# Reshaping a nanobody against an auxin-binding protein

The target is an auxin-binding protein from Pseudomonadota, possibly a single domain of it. The binding site spans several strands and neighbouring loops, mixing hydrophobic and charged side chains.

Target sequence: MEFSKIVKLQITIIFLFIAELTYSQGQSLASSSCDYAISFISELDPIEINRMHSWVINVKTKAGIPVEGATIRLEGGMPEHDHGLPTNPRMTAELGSGNYRIEGIRFHMGGTWEIKTTITIKENRDICTIPLEL

Starting nanobody: QVQLVESGGGLVRTGGSLRLSCAASGSSNSLYSAKWYRQAPGLQREWIATIKIFGRTQYASSVEGRFTGSRENEETVYLYLNNLEPEDTAVYYCEVRFLFSPVSYWGQGTQVTVSS

None of these binders has been made or tested, so every structure and outcome is a prediction. Numbering is sequential along each chain rather than by an antibody scheme, and all mutations are in the binder.

## Variant 1: p.Ser30Arg, p.Leu99Glu, p.Phe100Tyr

Binder Ser30 hydrogen-bonds to the backbone of target Leu95 and Gly96. In CDR3, Leu99 touches target Val56 and Asn99, while Phe100 meets target Phe40, Ile41 and Asn58. How do these replacements fare?

Result: Predicted binding is far weaker than for the starting design, and no reliable pose emerges. Burying glutamate against a valine may contribute.

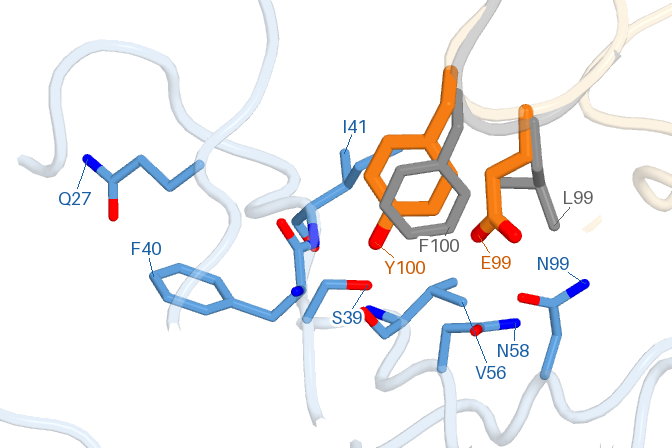
Mutations p.Phe100Tyr and p.Leu99Glu near target Ile41 and Val56, overlaid on the earlier pose, with old side chains gray, new ones orange and target residues blue. Throughout, dashed lines are the polar contacts of just the one model drawn; some don't hold up in repeat predictions, and the text doesn't count them.

## Variant 2: p.Asn29Leu, p.Ile53Leu

Binder Asn29 hydrogen-bonds to target Asn99, and binder Ile53 rests against target Val56 and Leu95. What does leucine at both positions do?

Result: The variant comes out far behind in the prediction and cannot be placed with confidence. Losing the amide's hydrogen bond or moving isoleucine's branch point could be responsible.

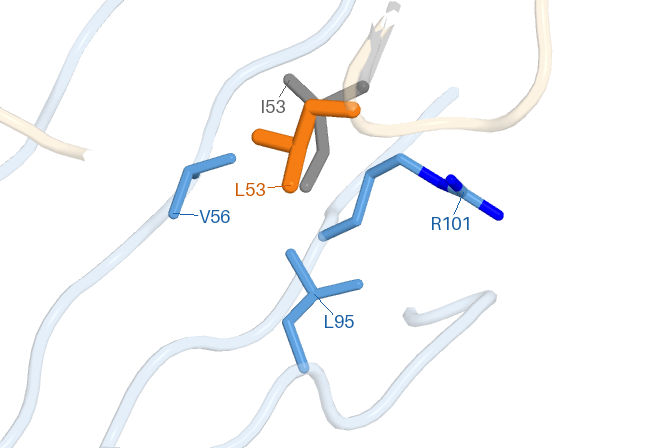
Mutation p.Ile53Leu on the earlier pose, near target Val56, Leu95 and Arg101.

## Variant 3: p.Asn29Val, p.Phe54Asp

Binder Asn29 bonds to target Asn99, while Phe54 in CDR2 lies across target Ser42, Glu43, Ser54, Trp55 and Val56. What follows from changing both?

Result: Predicted binding is much weaker, with no dependable pose. Small, charged aspartate probably cannot replace a broad ring, and target Glu43 may repel it.

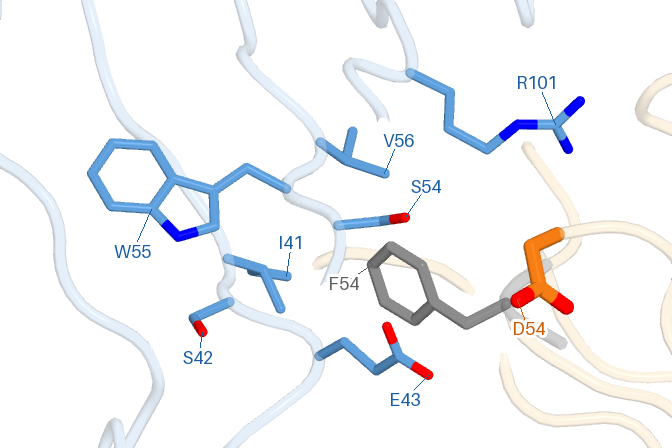
Mutation p.Phe54Asp on the earlier pose, near target Glu43 and Val56.

## Variant 4: p.Asn29Ala, p.Leu99Gly, p.Phe100Gly

Binder Asn29, Leu99 and Phe100 reach target Asn99, Val56 and Ile41 respectively. What happens when all three shrink?

Result: This design falls far behind in the prediction, its placement uncertain. The glycines likely remove hydrophobic contact and loosen CDR3.

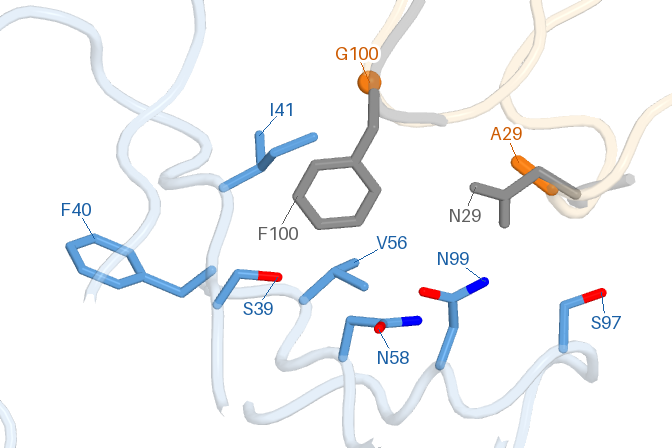
Mutations p.Phe100Gly and p.Asn29Ala on the earlier pose, near target Phe40, Ile41 and Asn99.

## Variant 5: p.Ser30Thr, p.Phe98His

Binder Ser30 bonds to the target backbone at Leu95 and Gly96, whereas binder Phe98 has no lasting contact. How does this pair compare with the start?

Result: Predicted binding is stronger, making this the running best. Thr30 keeps the hydrogen bonds and also leans on target Leu95, while His98 stays unengaged. Threonine's extra methyl is a plausible cause, though neither mutation is tested alone.

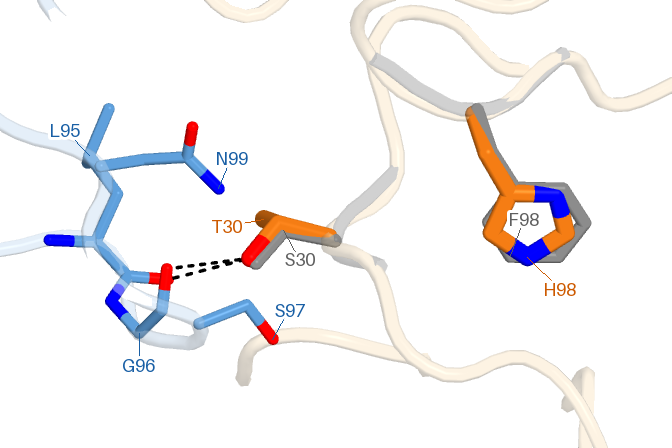
Mutations p.Ser30Thr and p.Phe98His, with target Leu95 and Gly96.

## Variant 6: p.Ser28Thr, p.Arg56Ala, p.Arg97Lys

The backbone of binder Ser28 bonds to target Ser97, and neither arginine touches the target consistently. Which way does the prediction move?

Result: Predicted binding is weaker. Thr28 keeps the backbone bond, Lys97 bonds to the backbone of target Tyr23, and binder Phe100 reaches target Val56. However, binder Thr30 and Ile53 lose hydrogen bonds to target Gly96 and Arg101 respectively, which may outweigh those gains.

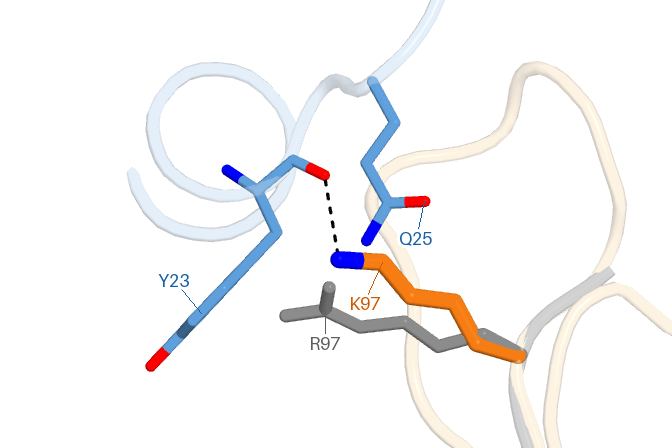
Mutation p.Arg97Lys, with target Tyr23 and Gln25.

## Variant 7: p.Thr30Met, p.Phe100His, p.Pro102Met

Binder Thr30 engages target Leu95 and Gly96, and Phe100 covers target Ser39, Phe40, Ile41 and Asn58. Binder Pro102 has no regular partner. What is the combined effect?

Result: The variant trails far behind in the prediction, without a credible pose. Methionine lacks threonine's hydroxyl and histidine is more polar than phenylalanine, so both contact patches may suffer.

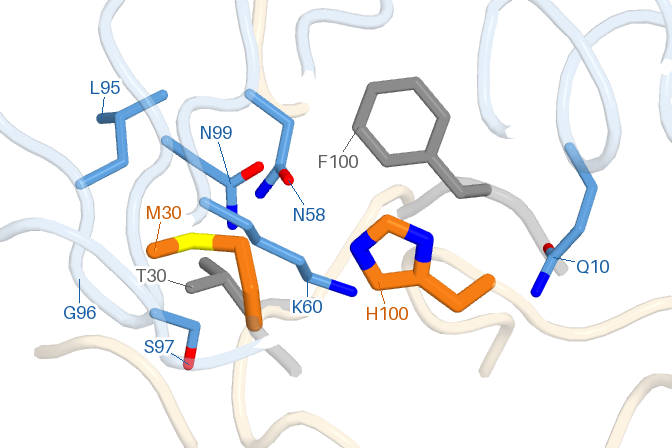
Mutations p.Phe100His and p.Thr30Met on the earlier pose, near target Asn58 and Leu95.

## Variant 8: p.Lys52Gly, p.Arg56Ala, p.Arg97Lys

None of these basic binder residues holds a stable contact with the target. Does replacing them matter?

Result: The variant comes out ahead in the prediction and becomes the running best. Ala56 touches target Glu43 and bonds to it through its own backbone, Gly52 grazes it, and Lys97 has no steady partner.

The nanobody also shifts. Its Leu31 meets target Leu95, its Lys35 forms a salt bridge with target Asp45, and its Thr57 backbone bonds to target Arg51, while CDR1 loses hydrogen bonds to target Leu95, Ser97 and Asn99. Variant 6 shares both arginine mutations, which suggests that removing the long Lys52 helps CDR2 settle closer.

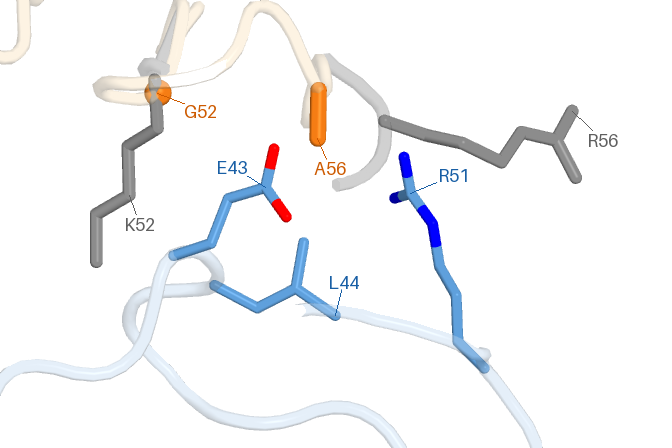
Mutations p.Arg56Ala and p.Lys52Gly, with target Glu43, Leu44 and Arg51.

## Variant 9: p.Phe54Lys, p.Ala56Val, p.Phe100Leu

Binder Phe54 contacts target Glu43, Ser54, Val56 and Arg101. Binder Ala56 also meets that glutamate, and Phe100 covers the patch around target Ile41. How do the substitutes do?

Result: Predicted binding is far weaker, and the pose is unresolved. Removing both rings probably costs contact surface, and lysine would bring positive charge near target Arg101.

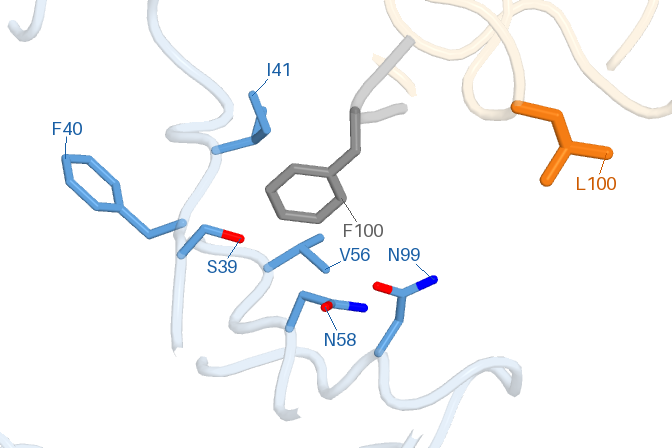
Mutation p.Phe100Leu on the earlier pose, near target Phe40, Ile41 and Asn58.

## Variant 10: p.Ser33Phe, p.Ala56Leu, p.Lys97Arg

Binder Ala56 contacts only target Glu43, while binder Ser33 and Lys97 lack steady partners. What do larger side chains bring?

Result: Predicted binding is stronger, and all three mutations enter the running best. Phe33 sits against target Ile41 and Glu43, and Leu56 extends to target Leu44, Arg51 and His53. The backbones of binder Phe54 and Gly55 gain bonds to target Glu43, although binder Phe100 leaves target Asn99. With the restored Arg97 unengaged, the gain plausibly comes from hydrophobic side chains filling spare room.

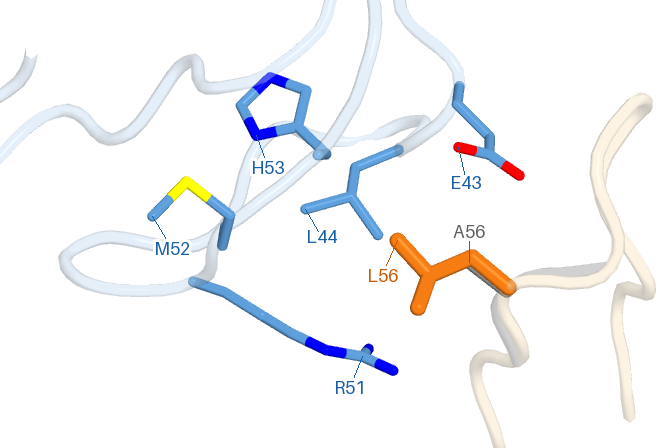
Mutation p.Ala56Leu, with target Glu43, Leu44, Arg51 and His53.

## Variant 11: p.Gly52Thr, p.Phe54Tyr, p.Leu56Val

Binder Gly52 skims target Glu43, which binder Phe54 and Leu56 hold through backbone bonds. How does the loop respond to these changes?

Result: It leaves the design far behind in the prediction, with no trustworthy pose. Threonine or tyrosine's hydroxyl may crowd the interface, and valine lacks leucine's reach.

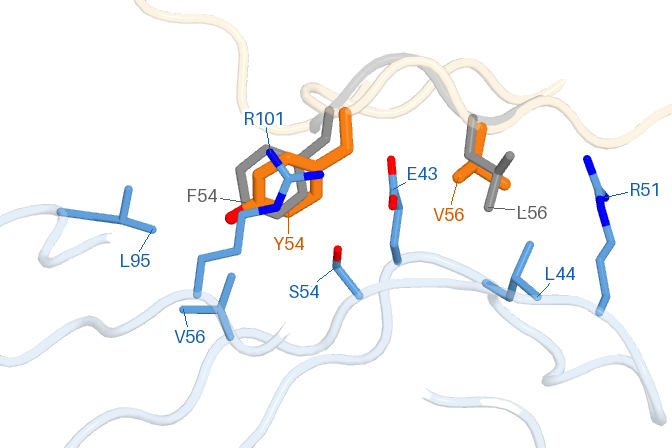
Mutations p.Phe54Tyr and p.Leu56Val on the earlier pose, near target Glu43 and Leu44.

## Variant 12: p.Phe33Tyr, p.Ile53Tyr, p.Phe54Pro

Binder Phe33 rests on target Ile41 and Glu43. Binder Ile53 brushes that glutamate, and the Phe54 backbone bonds to it. What do two tyrosines and a proline do?

Result: Much weaker binding is predicted, and placement is unreliable. Proline has no backbone NH to donate and restricts loop shape, so it may disrupt the hold on target Glu43.

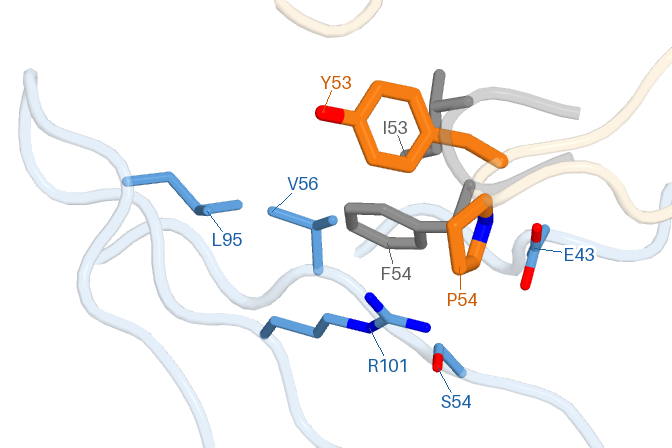
Mutations p.Phe54Pro and p.Ile53Tyr on the earlier pose, near target Glu43 and Val56.

## Variant 13: p.Gly52Ser, p.Phe54Thr

Binder Gly52 lies at the edge of target Glu43, while Phe54 spans target Glu43, Ser54, Val56, Leu95 and Arg101. How do small hydroxyl side chains compare?

Result: They come out far behind in the prediction. Both hydrogen-bond to target Glu43, but binder Gly55 and Leu56 lose their backbone bonds to it, and binder Leu31 leaves target Leu95. The new bonds apparently cannot repay these losses and the missing ring.

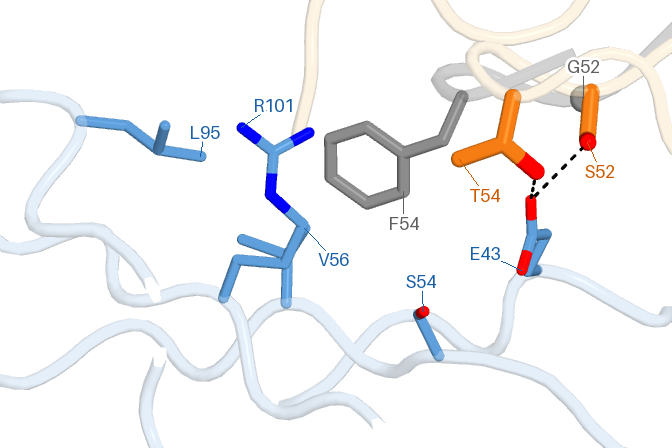
Mutations p.Phe54Thr and p.Gly52Ser, with target Glu43, Val56 and Leu95.

## Variant 14: p.Thr57Pro, p.Leu99Glu

The backbone of binder Thr57 bonds to target Arg51, and binder Leu99 nestles against target Ile41 and Val56. What happens on replacing them?

Result: Predicted binding is far weaker, with no settled pose. As in variant 1, glutamate would face a hydrophobic surface, and proline may also distort CDR2.

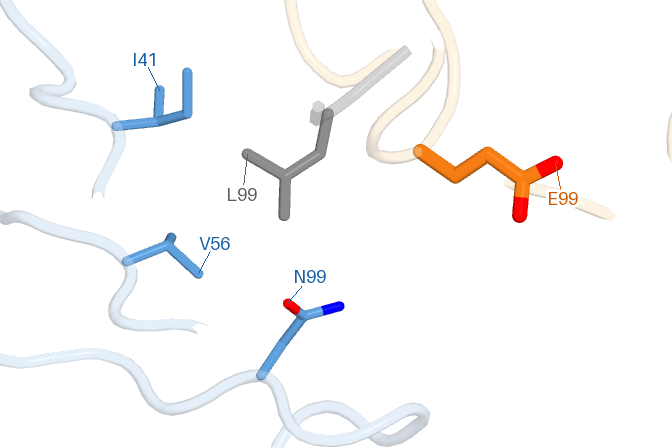
Mutation p.Leu99Glu on the earlier pose, near target Ile41 and Val56.

## Variant 15: p.Phe33Tyr, p.Ile53Leu, p.Phe100Ile

Binder Phe33 and Phe100 share target Ile41, and Ile53 lightly contacts target Glu43 and Val56. Where do these substitutions leave the design?

Result: It lands far behind in the prediction. Tyr33 bonds to target Asp45, Leu53 remains marginal, and binder Trp47 and Thr50 gain loop contacts. Yet Ile100 abandons the patch around target Phe40, and CDR2 loses contacts with target Glu43, Arg51 and Leu95. Those losses probably dominate.

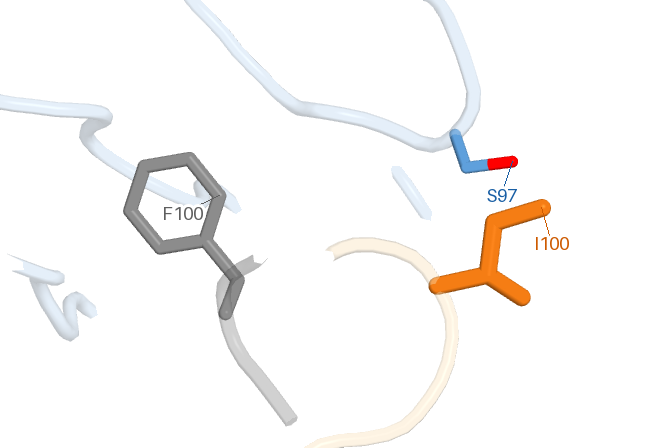
Mutation p.Phe100Ile, with target Ser97.

## Variant 16: p.Phe54Ile, p.Leu56Arg, p.Leu99Ser

Binder Phe54 and Leu99 both touch target Val56, while Leu56 lies against target Glu43, Leu44, Arg51 and His53. How does this combination perform?

Result: Predicted binding is much weaker, and no convincing pose appears. Target Arg51 may repel the arginine, while isoleucine and serine likely cover less hydrophobic surface.

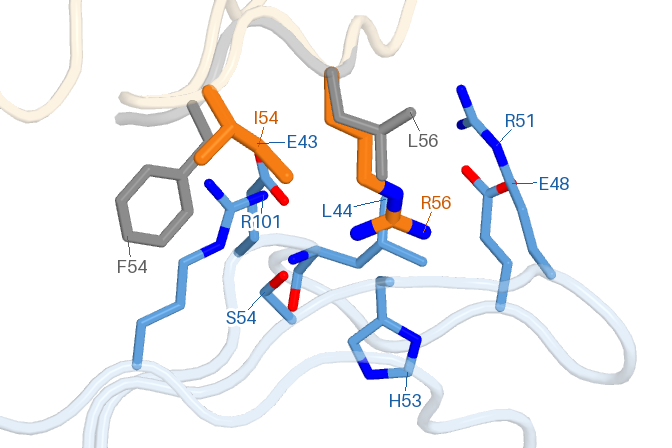
Mutations p.Phe54Ile and p.Leu56Arg on the earlier pose, near target Glu43 and Arg51.

## The final design

Variant 10 is the overall best, far ahead of the start in the prediction. It carries p.Ser30Thr, p.Ser33Phe, p.Lys52Gly, p.Arg56Leu and p.Phe98His.

Final sequence: QVQLVESGGGLVRTGGSLRLSCAASGSSNTLYFAKWYRQAPGLQREWIATIGIFGLTQYASSVEGRFTGSRENEETVYLYLNNLEPEDTAVYYCEVRHLFSPVSYWGQGTQVTVSS

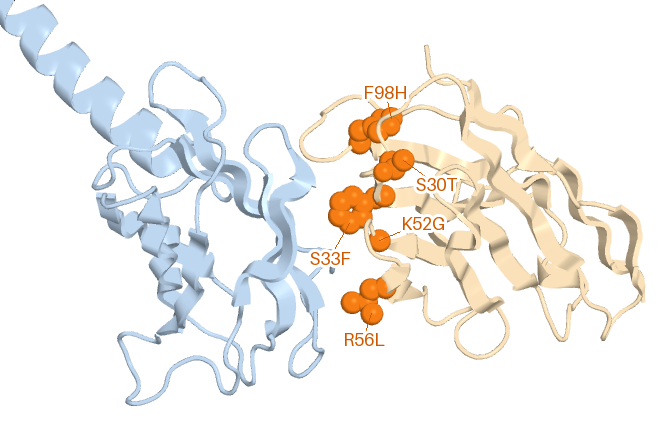
The final complex, with the target pale blue, the binder pale orange and changed side chains as orange spheres.

## What this target wants

The predictions favor hydrophobic cover over the strands: binder Phe33, Leu99 and Phe100 around target Ile41, binder Phe54 over target Val56, and binder Leu31 against target Leu95.

They also favor a CDR2 whose backbone at positions 54 to 56 bonds to target Glu43, with glycine at 52 and leucine at 56. Binder Thr57 adds a backbone bond to target Arg51, and binder Gln58 supplies polar bonds to target Asp45, Pro46 and Glu48.

The predictions argue against replacing binder Phe54 or Phe100, or putting a small or charged residue at binder position 99. Every such variant falls far behind, though each carries other mutations too. Extra hydrogen bonds seem a poor trade for these broad hydrophobic contacts.